The binder covered a face of the target, a bacterial Ig domain-containing protein, where strands and a loop presented small hydrophobic side chains beside a short helix, with acidic residues nearby. The binder was a nanobody, numbered sequentially along its chain. All structures and outcomes were computed, and no affinity was measured.

Target sequence: MARFPTLGPGDKVRDKHLPDRLTEESLDSSYAPVSRAAKNPDEIAVGAITRSANGAATGFSVVWDDGATGVFVGTESTTTPGAIDSYTVTHVLGGVTTTYTQPALTRNASGAVTARPAMTVS

Starting binder sequence: DVQLVESGGGLVQPGGSLRLSCAASESIVSTTNMAWYRQGPGEQRELVAVITIGDTTFYADSVKGRFTISRDNAKNMVYLLMSNLRPEDTAVYYCNRFRRGPWGQGTQVTVSS

The predicted pose of the binder on its target:
Amino acid sequence: MARFPTLGPGDKVRDKHLPDRLTEESLDSSYAPVSRAAKNPDEIAVGAITRSANGAATGFSVVWDDGATGVFVGTESTTTPGAIDSYTVTHVLGGVTTTYTQPALTRNASGAVTARPAMTVS
Amino acid sequence: DVQLVESGGGLVQPGGSLRLSCAASESIVSTTNMAWYRQGPGEQRELVAVITIGDTTFYADSVKGRFTISRDNAKNMVYLLMSNLRPEDTAVYYCNRFRRGPWGQGTQVTVSS
């Protein structure tokens, strides 16, 4: 099941962005590597959220489990207002920046996501 | 298991100040990102402040400029200094590693005239 940053208008980072633990699957998810967190950047969001006129979360800061910081920048869909089609999120640790890029999602005529291209790392 | 004990809550008038304390296992305060959360009546638990392993801090918009997160690695303590408190800050406050559970009992902060 694909997850995408969906922080809505006025959203705070809420309990739904916090791991609910104590299962084997939950424990594995709680210690997820950096690349997995990059696929779910709203889960590591901190602070203020920049929003488009349609309420899409287009920018926010992140804190990675390893102590790195970074910035999410989202590109709003031209066909599904309020949705994010692509994004970058950065991982900055010890002065070294790694950029994770989610290339644009593929959507059907109704705007539903039908494919999520693989992330690239640079 | 990680033990986290929050303290320092209480009843305070609007505009007042409180300092919350969190006693944690020795190995987690210096080695993980630490955070304060709060849960108000009828609300979901929300992130209030984060301090990274590298001492960078982040705050929710609703508390920025009024709350300060800090830590003392030698004492294995995390703190939340709350100033200029408002009734909407009334909540149970929880300390934990950023993005981790389970949750302790928290400490109640009540801001009431």

## Variant 1

Replacing N with P at position 33, T with I at 56 and Y with F at 59 was likely very detrimental to binding, relative to the starting design. No reliable pose emerged. Binder N33, in CDR1, had rested on target V63 and hydrogen-bonded to the W64 backbone; proline lacks its side-chain amide.

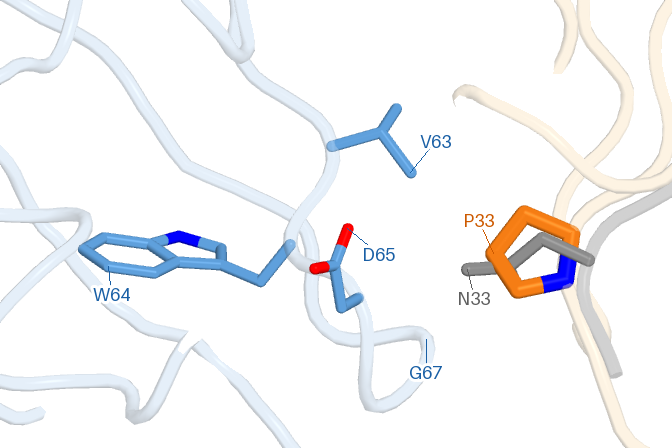
N to P at position 33 near target V63 and W64, with the old side chain gray, the new orange and target residues blue. Dashes in these pictures mark polar contacts in a single prediction; the text goes by what most predictions agree on, which may be fewer bonds.

## Variant 2

A binder carrying N to Y at position 33, I to S at 53 and F to Y at 58 was predicted to fall far short of the starting design. Its placement was uncertain. In CDR2, binder I53 had covered target G67, and F58 had lain across V46, S61, V63 and T69, so nonpolar packing may have suffered.

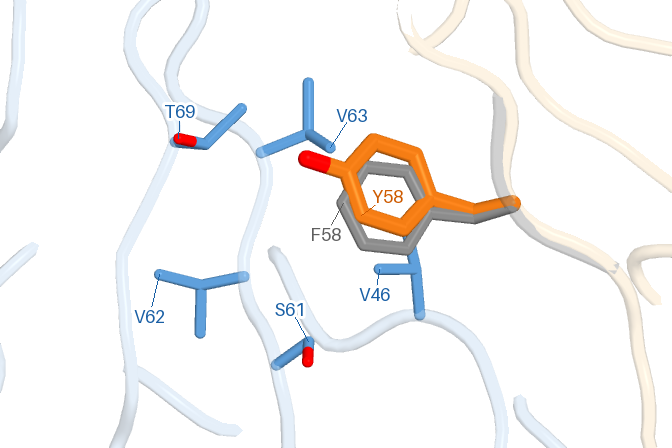
F to Y at position 58, overlaid on the earlier pose near target V46, S61, V63 and T69.

## Variant 3

Following N to E at position 33, R to N at 99 and R to L at 100, predicted binding was much weaker, without a dependable pose. Both CDR3 arginines had formed salt bridges with target D65, and R99 also with target E43. Removing positive charge while adding negative charge probably suited this acidic patch poorly.

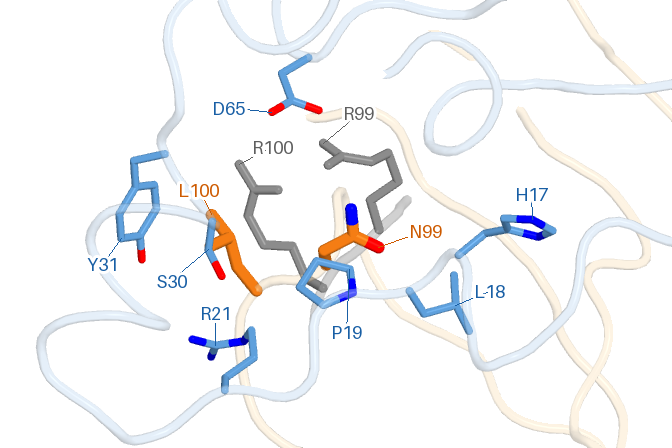
R to N at position 99 and R to L at 100, overlaid on the earlier pose near target Y31 and D65.

## Variant 4

Changing R to F at position 99 and P to R at 102 was likely very harmful to binding. No pose was convincing. Binder P102 had made no lasting contact, and an arginine there apparently could not stand in for the salt bridges of R99.

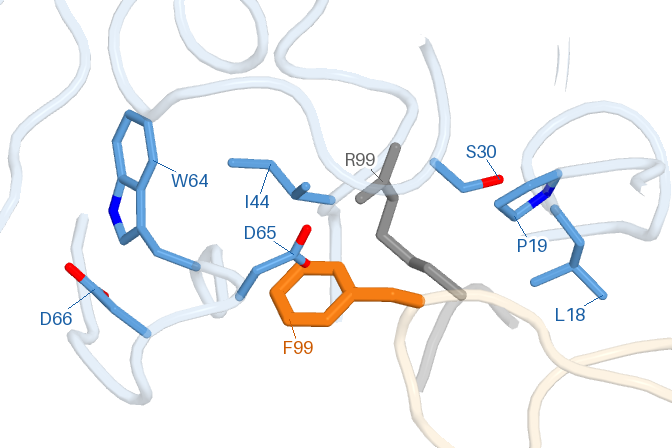
R to F at position 99, overlaid on the earlier pose near target I44 and D65.

## Variant 5

With F to L at position 98 and G to K at 101, the binder was predicted to outperform the starting design, and became the best design so far. Binder F98 had touched target I44, V46 and V63; in a shifted pose, leucine kept only V63. Binder R99 traded its bonds to target E43 for a hydrogen bond to the V63 backbone. K101 found no stable partner, so the contacts left the gain unexplained.

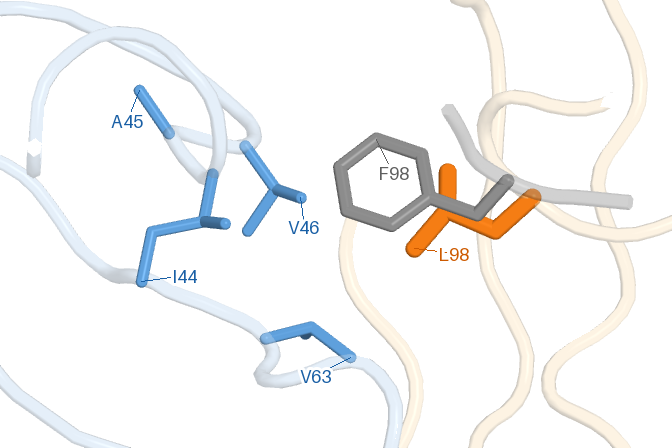
F to L at position 98 beside target I44, V46 and V63.

## Variant 6

After T to D at position 52, R to H at 99 and R to K at 100, modelled binding was far weaker, with no settled pose. Aspartate put a charge where binder T52 had met nonpolar target V63. Histidine is mostly uncharged and lysine offers fewer hydrogen-bond donors than arginine, which may have loosened the hold on target D65.

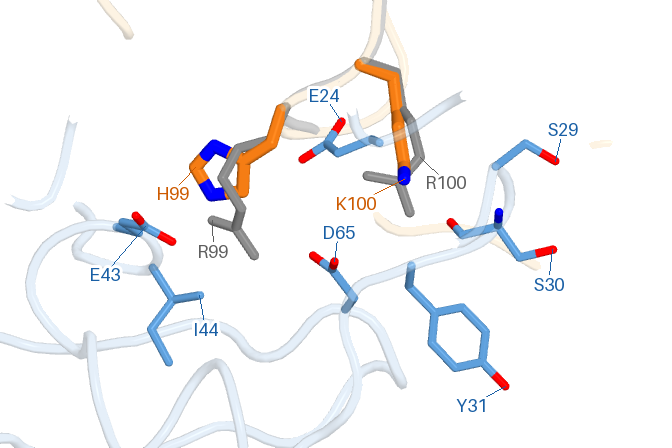
R to H at position 99 and R to K at 100, overlaid on the earlier pose near target S30, Y31 and D65.

## Variant 7

Replacing T with S at positions 31 and 52 and L with F at 98 was likely beneficial to binding, and this became the best design so far. The restored ring reached target L27 and V46 as well as V63, plausibly filling that hydrophobic patch better. Binder S52 only grazed V63, and S31 made no steady contact. Binder R99 exchanged its hydrogen bond to the target V63 backbone for bonds to the L27 and E43 backbones.

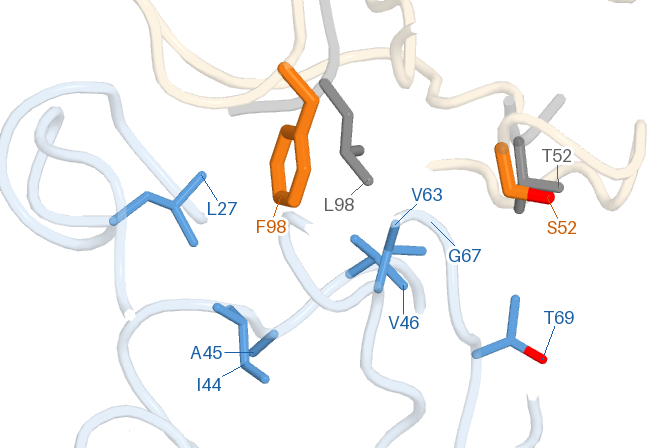
L to F at position 98 and T to S at 52 near target L27, V46, V63 and T69.

## Variant 8

A binder with V to T at position 50, F to L at 98 and R to I at 100 was predicted to trail the best design so far badly, and had no clear pose. Binder V50 and F98 had both rested on target V46, and the replacements were respectively more polar and smaller. Isoleucine could not keep the salt bridge to target D65.

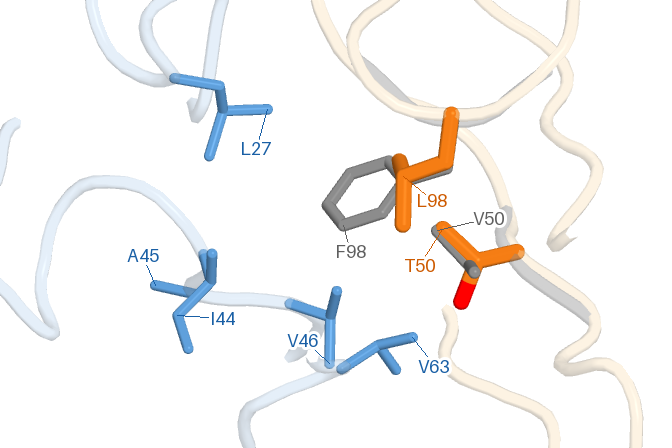
F to L at position 98 and V to T at 50, overlaid on the earlier pose near target L27, V46 and V63.

## Variant 9

Following S to T at position 52, F to L at 98 and K to G at 101, expected binding was much weaker. The pose was unresolved. Binder K101 had only brushed target E24 and S29, but leucine had accompanied an earlier gain, so the missing ring was not an obvious sole cause.

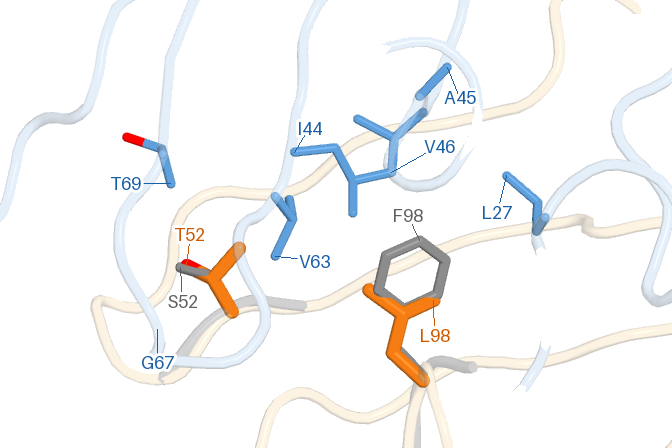
F to L at position 98 and S to T at 52, overlaid on the earlier pose near target V46, V63 and T69.

## Variant 10

Changing S to T at position 52, F to L at 98 and R to Y at 100 was likely very unfavorable for binding. Binder T52 and L98 each touched target V63, while Y100 lost arginine's contacts with Y31 and D65. The pose moved, breaking framework bonds from binder E43, Q44 and R45 to target R21, T23 and E24, respectively.

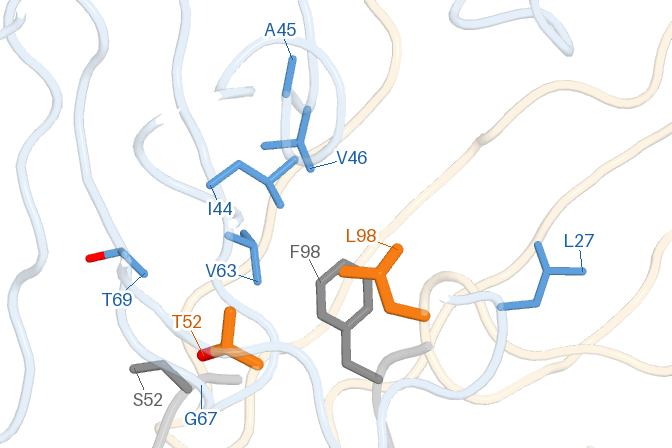
F to L at position 98 and S to T at 52 near target L27, V46 and V63.

## Variant 11

Carrying S to T at position 52 and K to G at 101, the binder was predicted to do far worse than the best design so far. Binder T52 pressed on target V63, and G101 held nothing. The pose shifted and the same framework bonds broke, although binder I53 gained target D66 and R99 a salt bridge to target E43. With F98 and both arginines intact, the result implicated position 52, 101 or both.

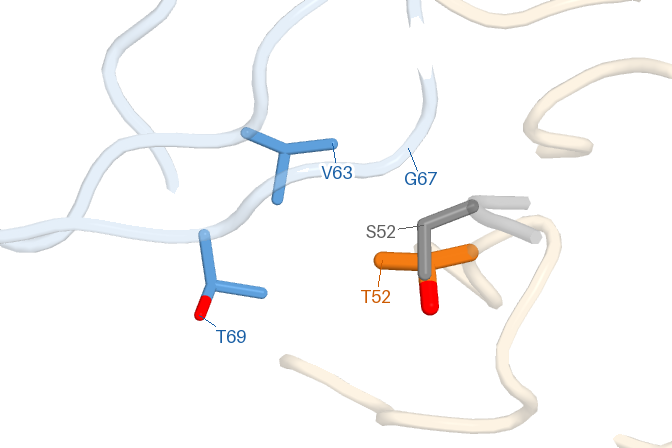
S to T at position 52 beside target V63, G67 and T69.

## Variant 12

After T to H at position 32, I to M at 53 and T to S at 56, predicted binding was stronger, giving a new best design so far. The long, flexible binder M53 added target D66 to its contact with G67, a possible source of the gain. Binder S56 withdrew almost entirely from target T69, and H32, like the threonine before it, made no steady contact.

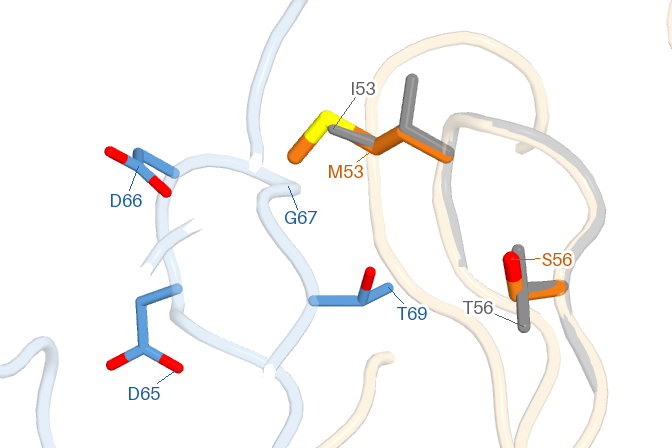
I to M at position 53 and T to S at 56 near target D66, G67 and T69.

## Variant 13

Replacing F with Y at position 98, R with S at 100 and K with N at 101 was likely very detrimental to binding. Binder Y98 gained hydrogen bonds to the target I44 and A45 backbones but left L27. S100 lost target Y31 and D65, and N101 lost S29. The pose shifted and framework contacts with target R21, T23 and E25 disappeared, losses that probably outweighed the new bonds.

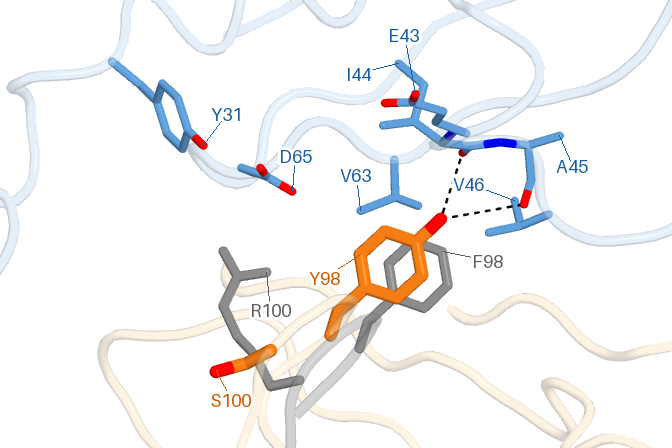
F to Y at position 98 and R to S at 100 near target I44, A45, Y31 and D65.

## Variant 14

A binder bearing V to A at position 50, F to K at 58 and Y to N at 59 was predicted to perform far below the best design so far. No trustworthy pose was found. Shrinking binder V50 and swapping the F58 ring for a charge probably left target V46 and V63 poorly covered.

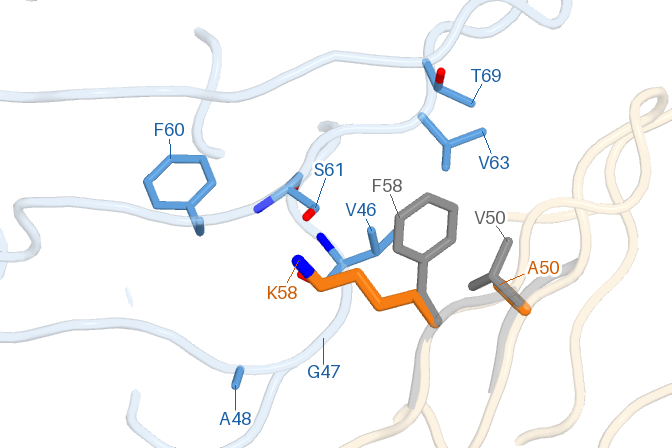
F to K at position 58 and V to A at 50, overlaid on the earlier pose near target V46, V63 and T69.

## Variant 15

Following N to W at position 33, R to W at 99 and R to A at 100, computed binding was far weaker and the placement uncertain. Binder R99 had hydrogen-bonded to the target D28, S30 and E43 backbones. Tryptophan was unlikely to reproduce that network, and neither CDR3 replacement could pair with the charge of D65.

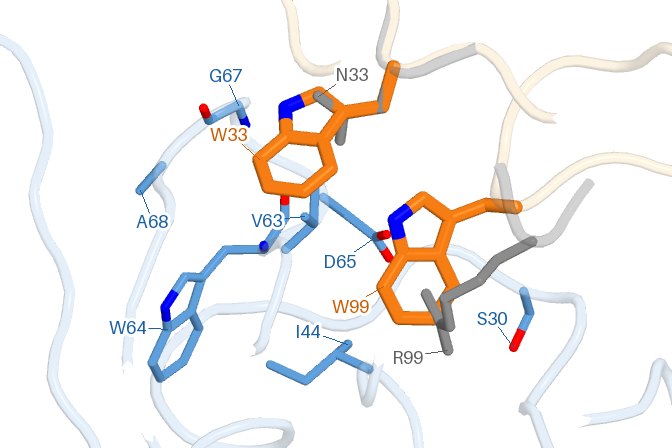
R to W at position 99 and N to W at 33, overlaid on the earlier pose near target S30, W64 and D65.

## Variant 16

Changing S to E at position 56, F to K at 98 and K to N at 101 was likely very damaging to binding, leaving no reliable pose. Binder F98 had nestled among target L27, I44, V46 and V63, presumably costly surroundings for a charged lysine.

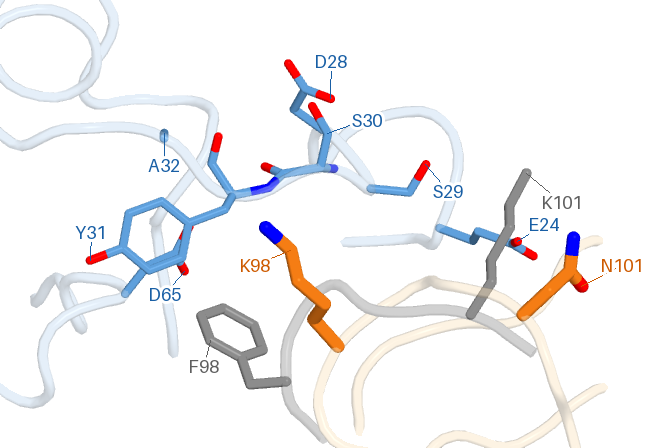
F to K at position 98 and K to N at 101, overlaid on the earlier pose near target D28, S29 and S30.

## Variant 17

With N to G at position 33, F to R at 58 and R to Y at 99, the binder was predicted to lag far behind the best design so far. Its pose was indeterminate. The replacements removed the amide by target W64, the ring over V63 and a charge facing D65; any could have mattered.

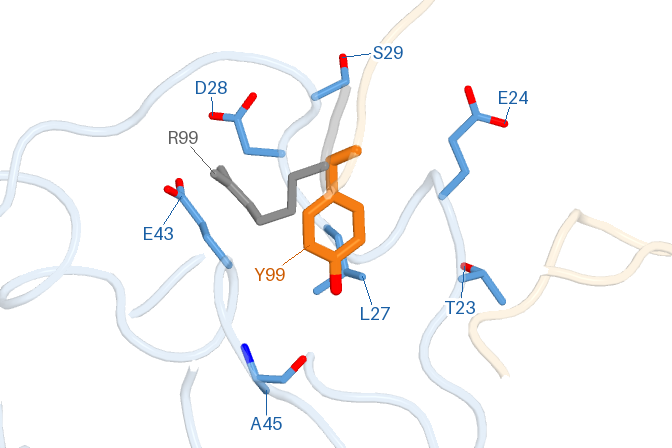
R to Y at position 99, overlaid on the earlier pose near target L27, D28 and E43.

## Variant 18

After R to T at position 99 and R to N at 100, predicted binding was much weaker, with no dependable pose. This isolated the arginine pair: short, neutral side chains apparently could not substitute for its reach and charge at target D65.

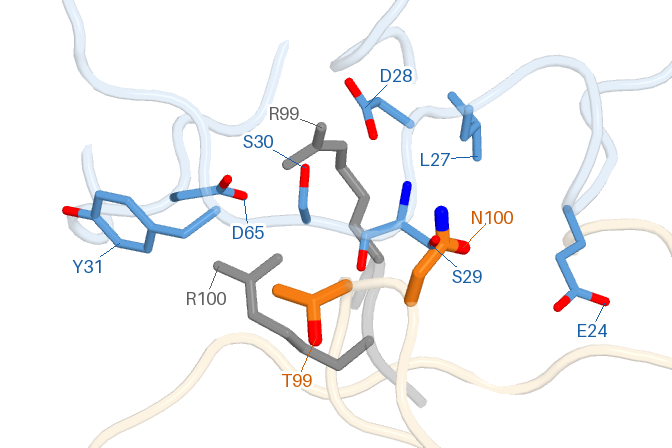
R to T at position 99 and R to N at 100, overlaid on the earlier pose near target D28, S30 and D65.

## Variant 19

Replacing N with S at position 33 and R with K at 100 was likely very harmful to binding, and no clear pose emerged. Polarity and charge were preserved, suggesting that geometry mattered, whether asparagine's reach to target W64 or arginine's fit against Y31 and D65.

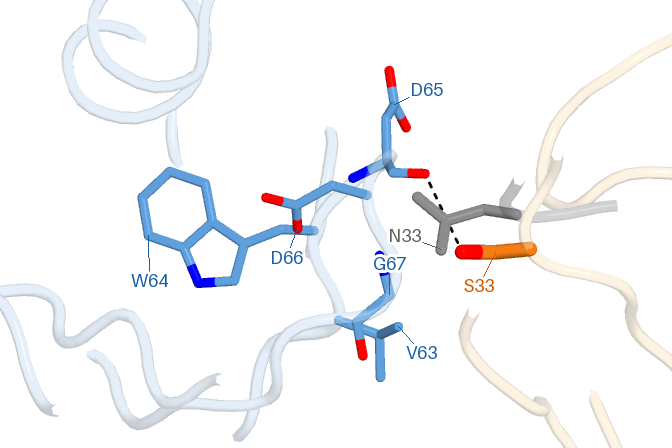
N to S at position 33 beside target V63, W64 and D65.

## What the target wanted

Variant 12 was the best overall, with a confidently modelled interface and far better predicted binding than the start. It carried forward S31, H32, S52, M53, S56 and K101, with F98 restored.

Final binder sequence: DVQLVESGGGLVQPGGSLRLSCAASESIVSSHNMAWYRQGPGEQRELVAVISMGDSTFYADSVKGRFTISRDNAKNMVYLLMSNLRPEDTAVYYCNRFRRKPWGQGTQVTVSS

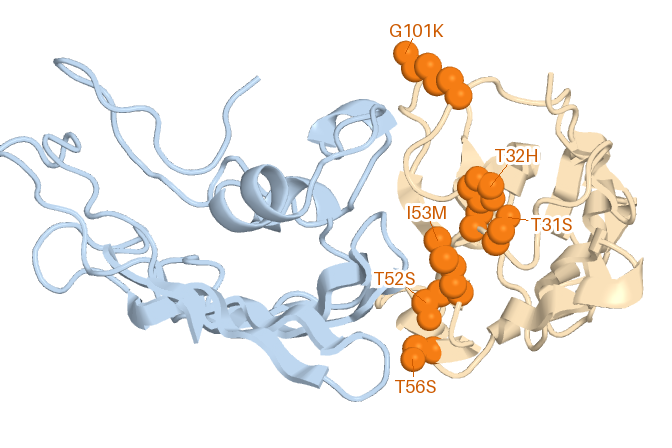
The final complex, with the target pale blue, the binder pale orange and side chains differing from the start as orange spheres.

The predictions favored nonpolar cover for target V46 and V63, supplied by binder V50, F58 and F98, although leucine at 98 was tolerated in one setting. They favored arginines at binder positions 99 and 100 facing target D65, and asparagine at 33 against the W64 backbone. Binder S52 and K101 were best kept together, and M53 fitted over target D66 and G67. The framework also contributed, with binder E43 and E46 pairing with target R21, R45 with E24, and L47 lying on L22, L27 and V46.

Because replacements always came in groups, these preferences were inferences. The predictions argued against placing charges on the hydrophobic patch, replacing N33 or either CDR3 arginine, and shifting the pose in ways that released the framework from target R21 to E25.